# Side-chain replacements in a minibinder against a Streptomycetaceae HAD family hydrolase

The target is a HAD family hydrolase from Streptomycetaceae, possibly a single domain of it.

Target sequence: MRELISNASCVLFDFDGPVCRLFAVHTAESIARRLRGLAAELSVSALLTPELRTSPDPHRVLRGIARARPAPGVLSRLEAALTREEISAAATAPPTPYAAALIAALSTRGRQVAIATNNSPLAAEHYLNRHKLAGYVGGRVHGRTQDVSLLKPHPDSLLRALASTRTAPREALMIGDSVADFEAARAAGVAFLGYAFEESGEEQLLAAGARDVVRSLEHVLTALIAPASG

Starting minibinder sequence: MKKKQKKIVNKLKKKGAKLAKKAGVSDKTEKLATKMYAEFLDFYFTAVENNDDLFNDLADDDDDSAEQVVGIIIKLAKKQLS

A model of the two together, with the target as the first chain:
């Protein structure tokens, strides 16, 4: 743990999970239903597979329609709607325990902090401002673009974060909670620390090949602030 | 550090001492944790004393963050005393 943290001049956080529980109040399932409703208004419901018609995951709905190559403007309208819903979710998202303290500690110790997320950068920015974290992150929020093929597990958001911080991949650490985060970090050549709220998430990350997984960010913060063994 | 900044940091040290007392640990642990937290705050705020925005952000951190850090420092104090 200590070596993993001490080797990182830049720490990249996934947003939903390691920073907050984005959809705890404004649920992902309700957003997915609203996106399907908009798809019906845009006359593209036929592009939904049976799985997507019942999926509780709005990102799967967005990606699924995108892969079907809809008429011009359809994807951008669905993405804009998802962004509005994610901003609403960010307004009520409970913080992940120890995340704010960890971000502040990293920044005050001279480490760069950035966000690399499949969520809208506007939603992440809204949350960071609301929770007085924006000063520590310094505008380094790298989220979803109009090209959904670049969403994690594609390394695009991590590569943008590395470029914006002028950080070599081997000098960065990605903290994420999903297999997609792990795979994006591997593809970018970035070290990975898994955060698993539940045991099943830990099992999935270990099975995917993650070497370092914690059930609480307390362990990361403790490693950062504890005296070096001396 | 400016007088105004030192005043802010001293208020935060007093808050930390109250949190350590509320934890219900031994007097030895409370005293050591209070000292360690005060040193932690001095280190942090000295590092940002020339960056007014970051200083203010750190001073305005929520009560949950302070409780979380004090809790960790209590565990470190217990380990040092064992």
């Amino acid at each position: 743990m200590r070596e993993l943290i001490s080797n990182a001049s830049c720490v990249l956080f996934d947003f939903d999970g390691p920073v907050c529980r984005l959809f705890a109040v404004h649920t992902a399932e309700s957003i997915a239903r609203r996106l399907r409703g908009l798809a019906a208004e845009l006359s593209v419901s036929a592009l939904l597979t049976p799985e997507l018609r019942t999926s509780p995951d709005p990102h799967r709905v967005l990606r699924g329609i995108a892969r079907a190559r809809p008429a011009p403007g359809v994807l951008s309208r669905l993405e804009a709607a998802l962004t509005r819903e994610e901003i609403s979710a960010a307004a009520t998202a409970p913080p992940t325990p120890y995340a704010a303290a960890l971000i502040a500690a990293l920044s005050t110790r001279g480490r760069q902090v950035a966000i690399a997320t499949n969520n809208s950068p506007l939603a992440a920015e809204h949350y960071l401002n609301r929770h007085k974290l924006a000063g520590y992150v310094g505008g380094r929020v790298h989220g979803r673009t109009q090209d959904v093929s670049l969403l994690k597990p594609h390394p695009d958001s991590l590569l943008r974060a590395l470029a914006s911080t002028r950080t070599a991949p081997r000098e960065a650490l990605m903290i994420g909670d999903s297999v997609a985060d792990f795979e994006a970090a591997r593809a970018a050549g970035v070290a990975f620390l898994g955060y698993a709220f539940e045991e099943s998430g830990e099992e999935q990350l270990l099975a995917a090949g993650a070497r370092d997984v914690v059930r609480s960010l307390e362990h990361v913060l403790t490693a950062l602030i504890a005296p070096a063994s001396g | 550090m400016k007088k105004k900044q030192k005043k802010i940091v001293n208020k935060l040290k007093k808050k930390g001492a109250k949190l350590a007392k509320k934890a219900g640990v031994s007097d030895k642990t409370e005293k050591l944790a209070t000292k360690m937290y005060a040193e932690f705050l001095d280190f942090y705020f000295t590092a940002v004393e020339n960056n007014d925005d970051l200083f203010n952000d750190l001073a305005d951190d929520d009560d949950d963050s302070a409780e979380q850090v004090v809790g960790i420092i209590i565990k470190l104090a217990k380990k040092q005393l064992s």

All structures here are computed, and every effect on binding is a prediction drawn from them, not a measurement.

1. Tyr44Phe, in binder helix 2, gives a far poorer predicted binder than the starting design. Tyr44 lies against Ala105, Thr108 and Arg109 on a target helix, whereas the variant cannot be placed reliably on the target. Only the hydroxyl is removed, which suggests that the ring's polar tip matters in this setting.

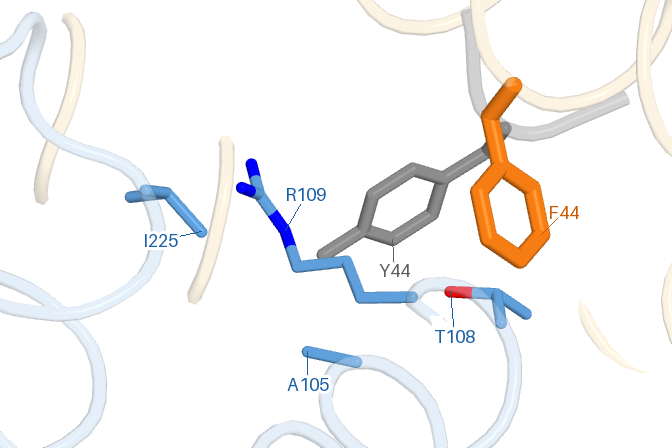
Tyr44Phe is overlaid on the earlier pose, with the old side chain gray, the new one orange, and target Ala105, Thr108, Arg109 and Ile225 blue. In every panel, a dashed line is a polar contact in that particular model; the text counts only contacts that most of the models share.

2. With Gln68Glu in helix 3, the design is a much poorer predicted binder. Gln68 rests against Tyr98 in a target loop and hydrogen-bonds to its backbone, but the variant has no dependable binding mode. Glutamate keeps the shape while adding a charge and removing the amide's hydrogen-bond donor, which the backbone contact probably needs.

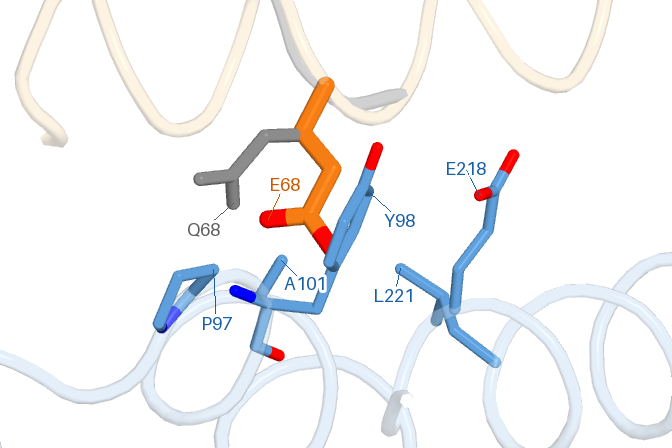
Gln68Glu is superimposed on the earlier pose beside target Pro97, Tyr98, Ala101, Glu218 and Leu221.

3. Val69Leu, also in helix 3, makes a far poorer predicted binder. Val69 only grazes target Ala101, Leu221 and Ile225, and with leucine the binder's position becomes uncertain. Both side chains are hydrophobic, so leucine's greater length or different branching is the likely difficulty.

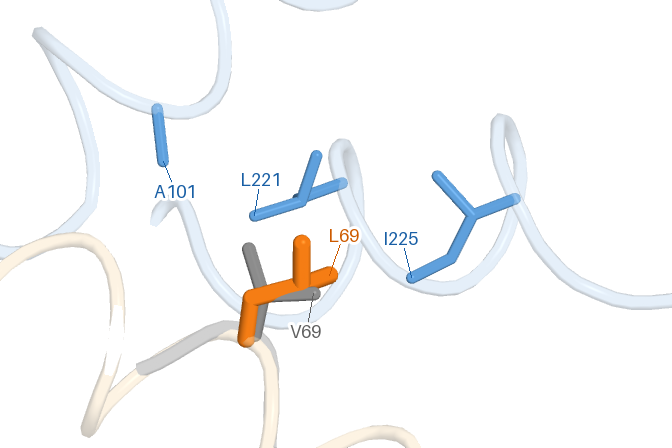
Val69Leu is shown on the earlier pose with target Ala101, Leu221 and Ile225.

4. The Tyr44Gln variant is a much poorer predicted binder. No credible complex takes the place of the one in which tyrosine meets target Ala105, Thr108 and Arg109. Glutamine can form hydrogen bonds, but that ability alone apparently does not substitute for tyrosine on this surface.

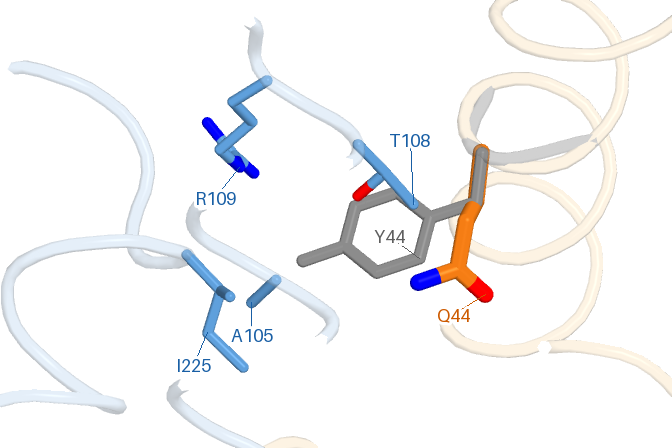
Tyr44Gln is laid over the earlier pose near target Ala105, Thr108, Arg109 and Ile225.

5. Val69Ala yields a far poorer predicted binder. Alanine lacks the methyl branches that bring valine near target Ala101, Leu221 and Ile225, and the variant finds no well-defined pose. Together with step 3, this suggests a narrow size preference despite the light contact.

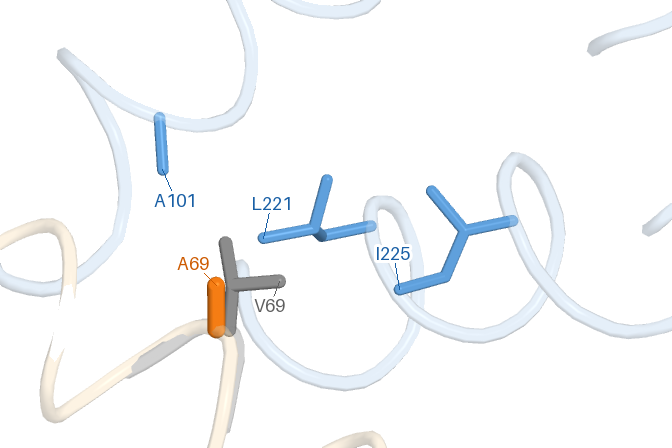
Val69Ala appears on the earlier pose with target Ala101, Leu221 and Ile225.

6. Asn50Asp, in a binder loop, produces a much poorer predicted binder. Neither residue keeps in contact with the target, so the contacts do not explain the result. The added negative charge might affect the loop itself.

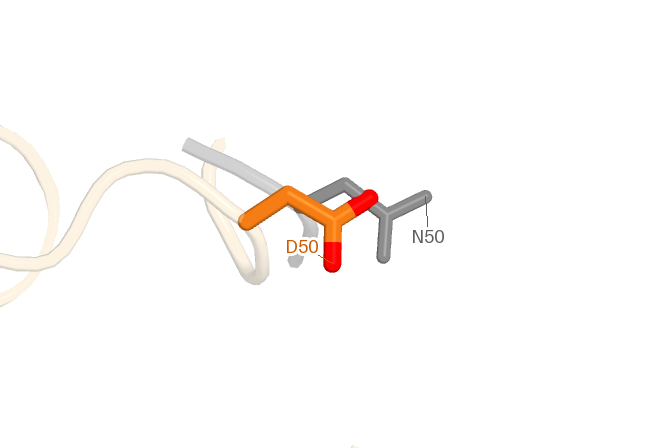
Asn50Asp is shown with no target residue near enough to draw.

7. After Ile72Thr in helix 3, the design is a far poorer predicted binder. Ile72 nestles among target Tyr98, Glu218, Leu221, Thr222 and Ile225, spanning a loop and a helix. The variant has no trustworthy placement, plausibly because threonine is too small and polar to cover this largely hydrophobic patch.

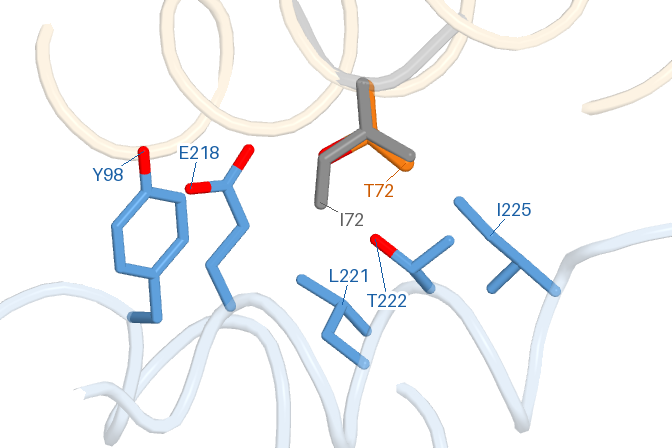
Ile72Thr is overlaid on the earlier pose among target Tyr98, Glu218, Leu221, Thr222 and Ile225.

8. Leu54Tyr, early in helix 3, is a much poorer predicted binder. Leucine leans on target Tyr136, while the new tyrosine instead meets target Gly135 and hydrogen-bonds to its backbone. The added bond seems not to compensate for the lost nonpolar contact with the Tyr136 ring.

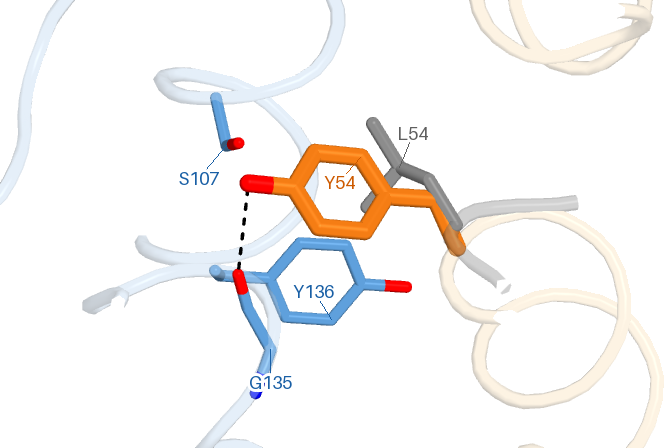
Leu54Tyr is shown beside target Ser107, Gly135 and Tyr136.

9. Tyr44Asp gives a poorer predicted binder, so the starting sequence remains the best design so far. Tyrosine's packing against target Ala105, Thr108 and Arg109 gives way to glancing contact with Thr108, Arg109 and Gly110. Binder Phe40 gains contact with Ala105 and Arg109, including a hydrogen bond from its own backbone to the arginine, but binder Gln68 loses its bond to the target Tyr98 backbone. The interface appears to readjust around the short, charged side chain without fully recovering.

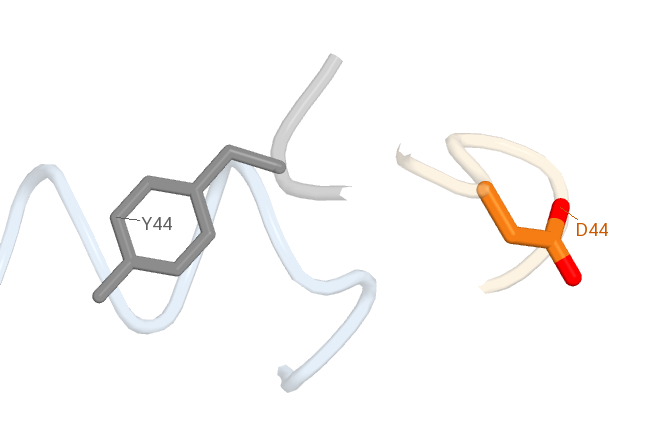
Tyr44Asp is shown with the old binder laid onto the new pose and no target residue close enough to draw.

10. Phe43Glu, in helix 2, makes a better predicted binder and is carried forward. Phe43 lies against target Arg109, whereas glutamate only brushes it. Closer packing therefore cannot account for the gain, and a negative charge near the positive arginine is the more plausible reason.

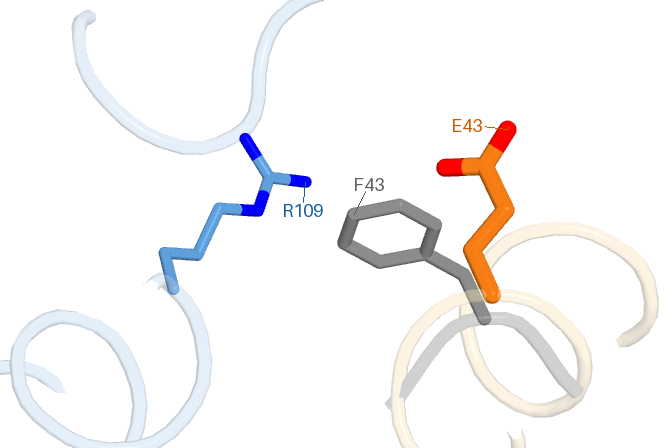
Phe43Glu is shown next to target Arg109.

11. Leu54Met leaves predicted binding about level with the best design so far and is not retained. Leucine's packing against target Tyr136 becomes a light touch on Ser107 and Tyr136, and binder Asp60 loses contact with target Lys132. A flexible aliphatic chain seems acceptable where the bulkier tyrosine is not.

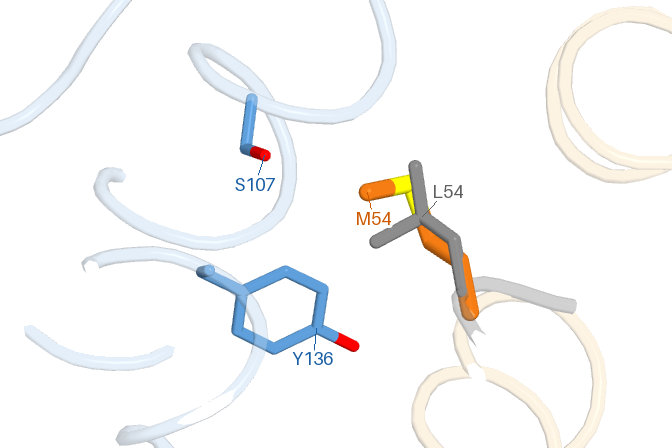
Leu54Met is shown with target Ser107 and Tyr136.

12. The Gln68Leu variant is a far poorer predicted binder. Leucine's side chain cannot reproduce glutamine's hydrogen bond to the backbone of target Tyr98, and the modelled complex becomes unreliable. Glutamate and leucine both lack the amide donor, which supports the inference that this bond helps locate helix 3.

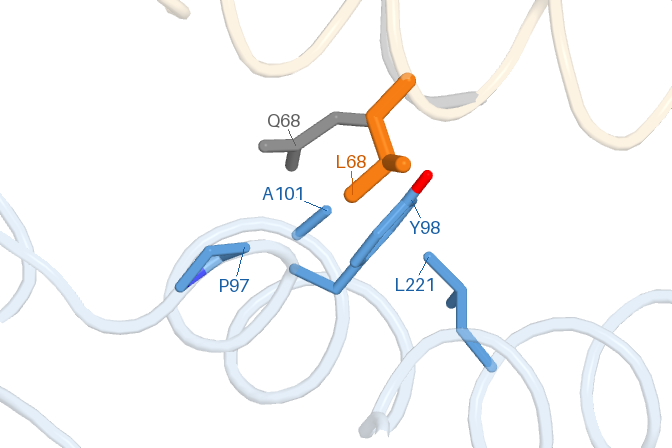
Gln68Leu is superimposed on the earlier pose near target Pro97, Tyr98, Ala101 and Leu221.

13. With Asp61Val in helix 3, the design is a better predicted binder, and Phe43Glu+Asp61Val becomes the best design so far. Although Asp61 hydrogen-bonds to target Tyr136 in the starting design, it has no persistent target contact by this step, and neither does the valine. Elsewhere, binder Val69 settles against target Ile225, while binder Tyr44 loses contact with target Thr108. The benefit may be indirect, perhaps from removing a charge in a very acidic stretch of the binder.

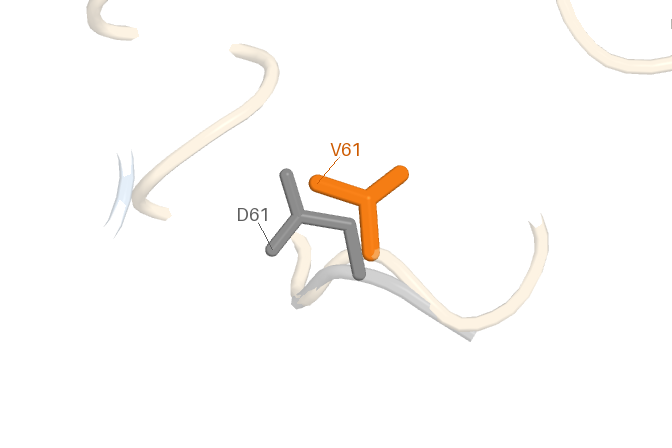
Asp61Val is shown with no target residue within drawing range.

14. Tyr44Val is about as good a predicted binder as the best design so far, and tyrosine stays. Here Tyr44 contacts target Ala105 and Arg109 and hydrogen-bonds to the arginine, whereas valine sits against Thr108. Binder Leu54 gains contact with target Gly135, binder Asp57 loses its packing and backbone hydrogen bond with target Tyr136, and binder Ser65 parts from target Ala101. Neither ring nor hydroxyl is thus indispensable in this background. Valine may offer an alternative fit, or the retained replacements may make the position more tolerant.

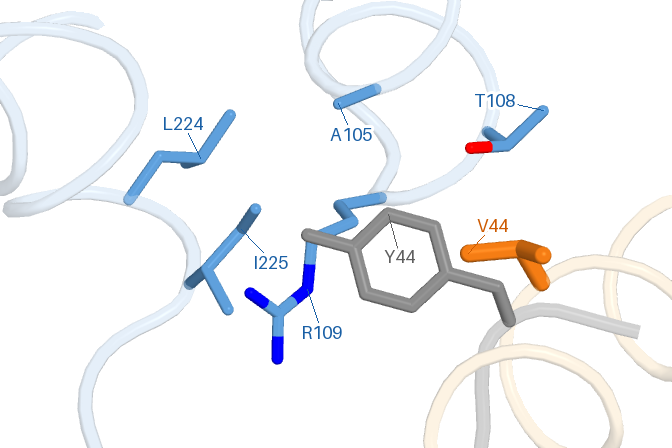
Tyr44Val is shown among target Ala105, Thr108, Arg109, Leu224 and Ile225.

15. Val69Trp results in a far poorer predicted binder. Valine contacts target Ile225, while tryptophan reaches Ala104, Ala105 and Leu221 and hydrogen-bonds to the Ala101 backbone. The binder shifts, separating its Val48 from target Thr108 and its Leu54 and Asp57 from target Tyr136. The large ring seems to gain local contacts at the expense of the wider interface, consistent with a site sized for valine.

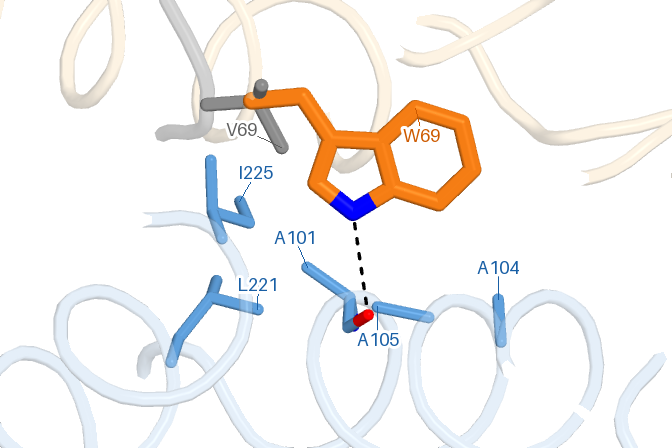
Val69Trp is shown with target Ala101, Ala104, Ala105, Leu221 and Ile225.

16. Ile72Tyr makes a much poorer predicted binder. Isoleucine fits between target Tyr98, Glu218, Leu221 and Thr222, but no convincing arrangement emerges with tyrosine. Since both the smaller threonine and the larger aromatic residue fare badly, the patch appears to prefer a medium-sized aliphatic side chain.

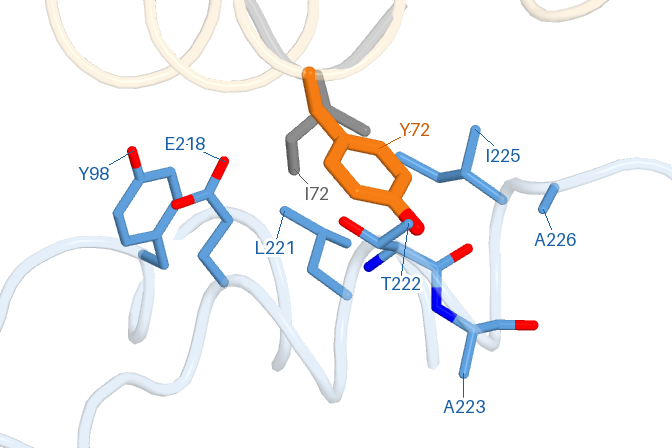
Ile72Tyr is laid over the earlier pose near target residues including Tyr98, Glu218, Leu221, Thr222 and Ile225.

17. Asp62Phe, in helix 3, gives a better predicted binder and is kept. Aspartate has no lasting target contact, and phenylalanine just reaches target Ala101. Binder Tyr44 regains target Thr108, and binder Leu54 adds contact with target Gly135 and a hydrogen bond from its own backbone to target Tyr136. Meanwhile, binder Val48 and Leu58 lose Thr108, and the backbone of binder Asp57 loses its bond to Tyr136. The gain may reflect this resettling or the removal of another acidic residue more than the ring's slight contact.

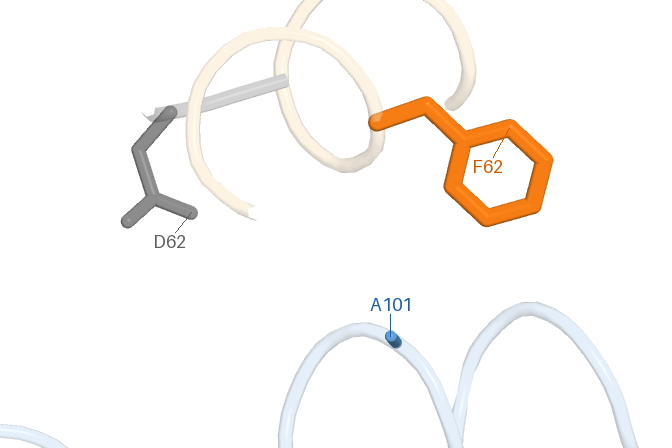
Asp62Phe is shown near target Ala101, with the old binder laid onto the new pose.

The best design overall is Phe43Glu+Asp61Val+Asp62Phe, a far better predicted binder than the starting design, with a confidently modelled interface.

Final sequence: MKKKQKKIVNKLKKKGAKLAKKAGVSDKTEKLATKMYAEFLDEYFTAVENNDDLFNDLADVFDDSAEQVVGIIIKLAKKQLS

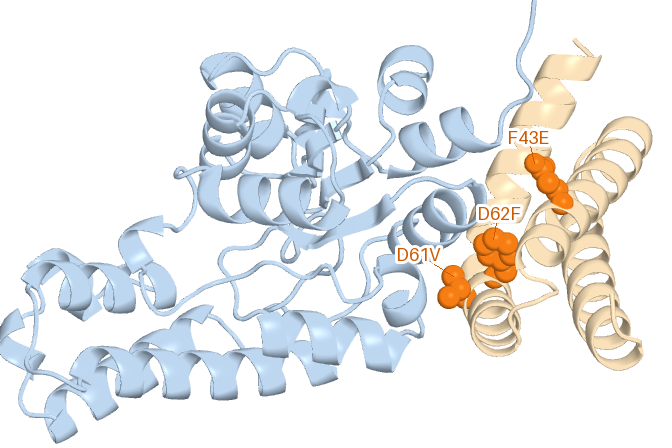
The final complex is shown with the target pale blue, the binder pale orange, and the side chains changed by Phe43Glu+Asp61Val+Asp62Phe as orange spheres.

Against this target, the predictions favor a closely fitted binder helix 3. Position 68 is best served by glutamine, whose amide bonds to the target Tyr98 backbone while the residue lies against Pro97 and Tyr98. Position 69 favors valine over both smaller and larger hydrophobic residues. Position 72 favors isoleucine, set among target Tyr98, Glu218, Leu221 and Thr222. Earlier in the helix, position 54 suits an aliphatic residue, leucine or methionine, beside target Tyr136.

On binder helix 2, the predictions favor glutamate at position 43, which forms a salt bridge with target Arg109 in the final model. Binder Tyr44 hydrogen-bonds to the same arginine and covers target Ala105 and Thr108, although valine does about as well in the one background where it is tried. At binder positions 61 and 62, hydrophobic residues are preferred to aspartate, and in the final model Val61 reaches target Ala100 and Lys132.

Other final contacts are not tested by replacement. Binder Asp57 and Leu58 meet target Tyr136, binder Phe40 and Leu76 rest on target Ile225 and Ala226 respectively, and binder Lys75 forms a salt bridge with target Glu218.

The predictions argue against removing the binder's amide at 68, resizing 69, placing a small polar or large aromatic residue at 72, and using tyrosine at 54, aspartate at 50, or phenylalanine, glutamine or aspartate at 44. They favor preserving the fit of the whole interface over adding a local hydrogen bond with a bulky side chain that displaces existing contacts.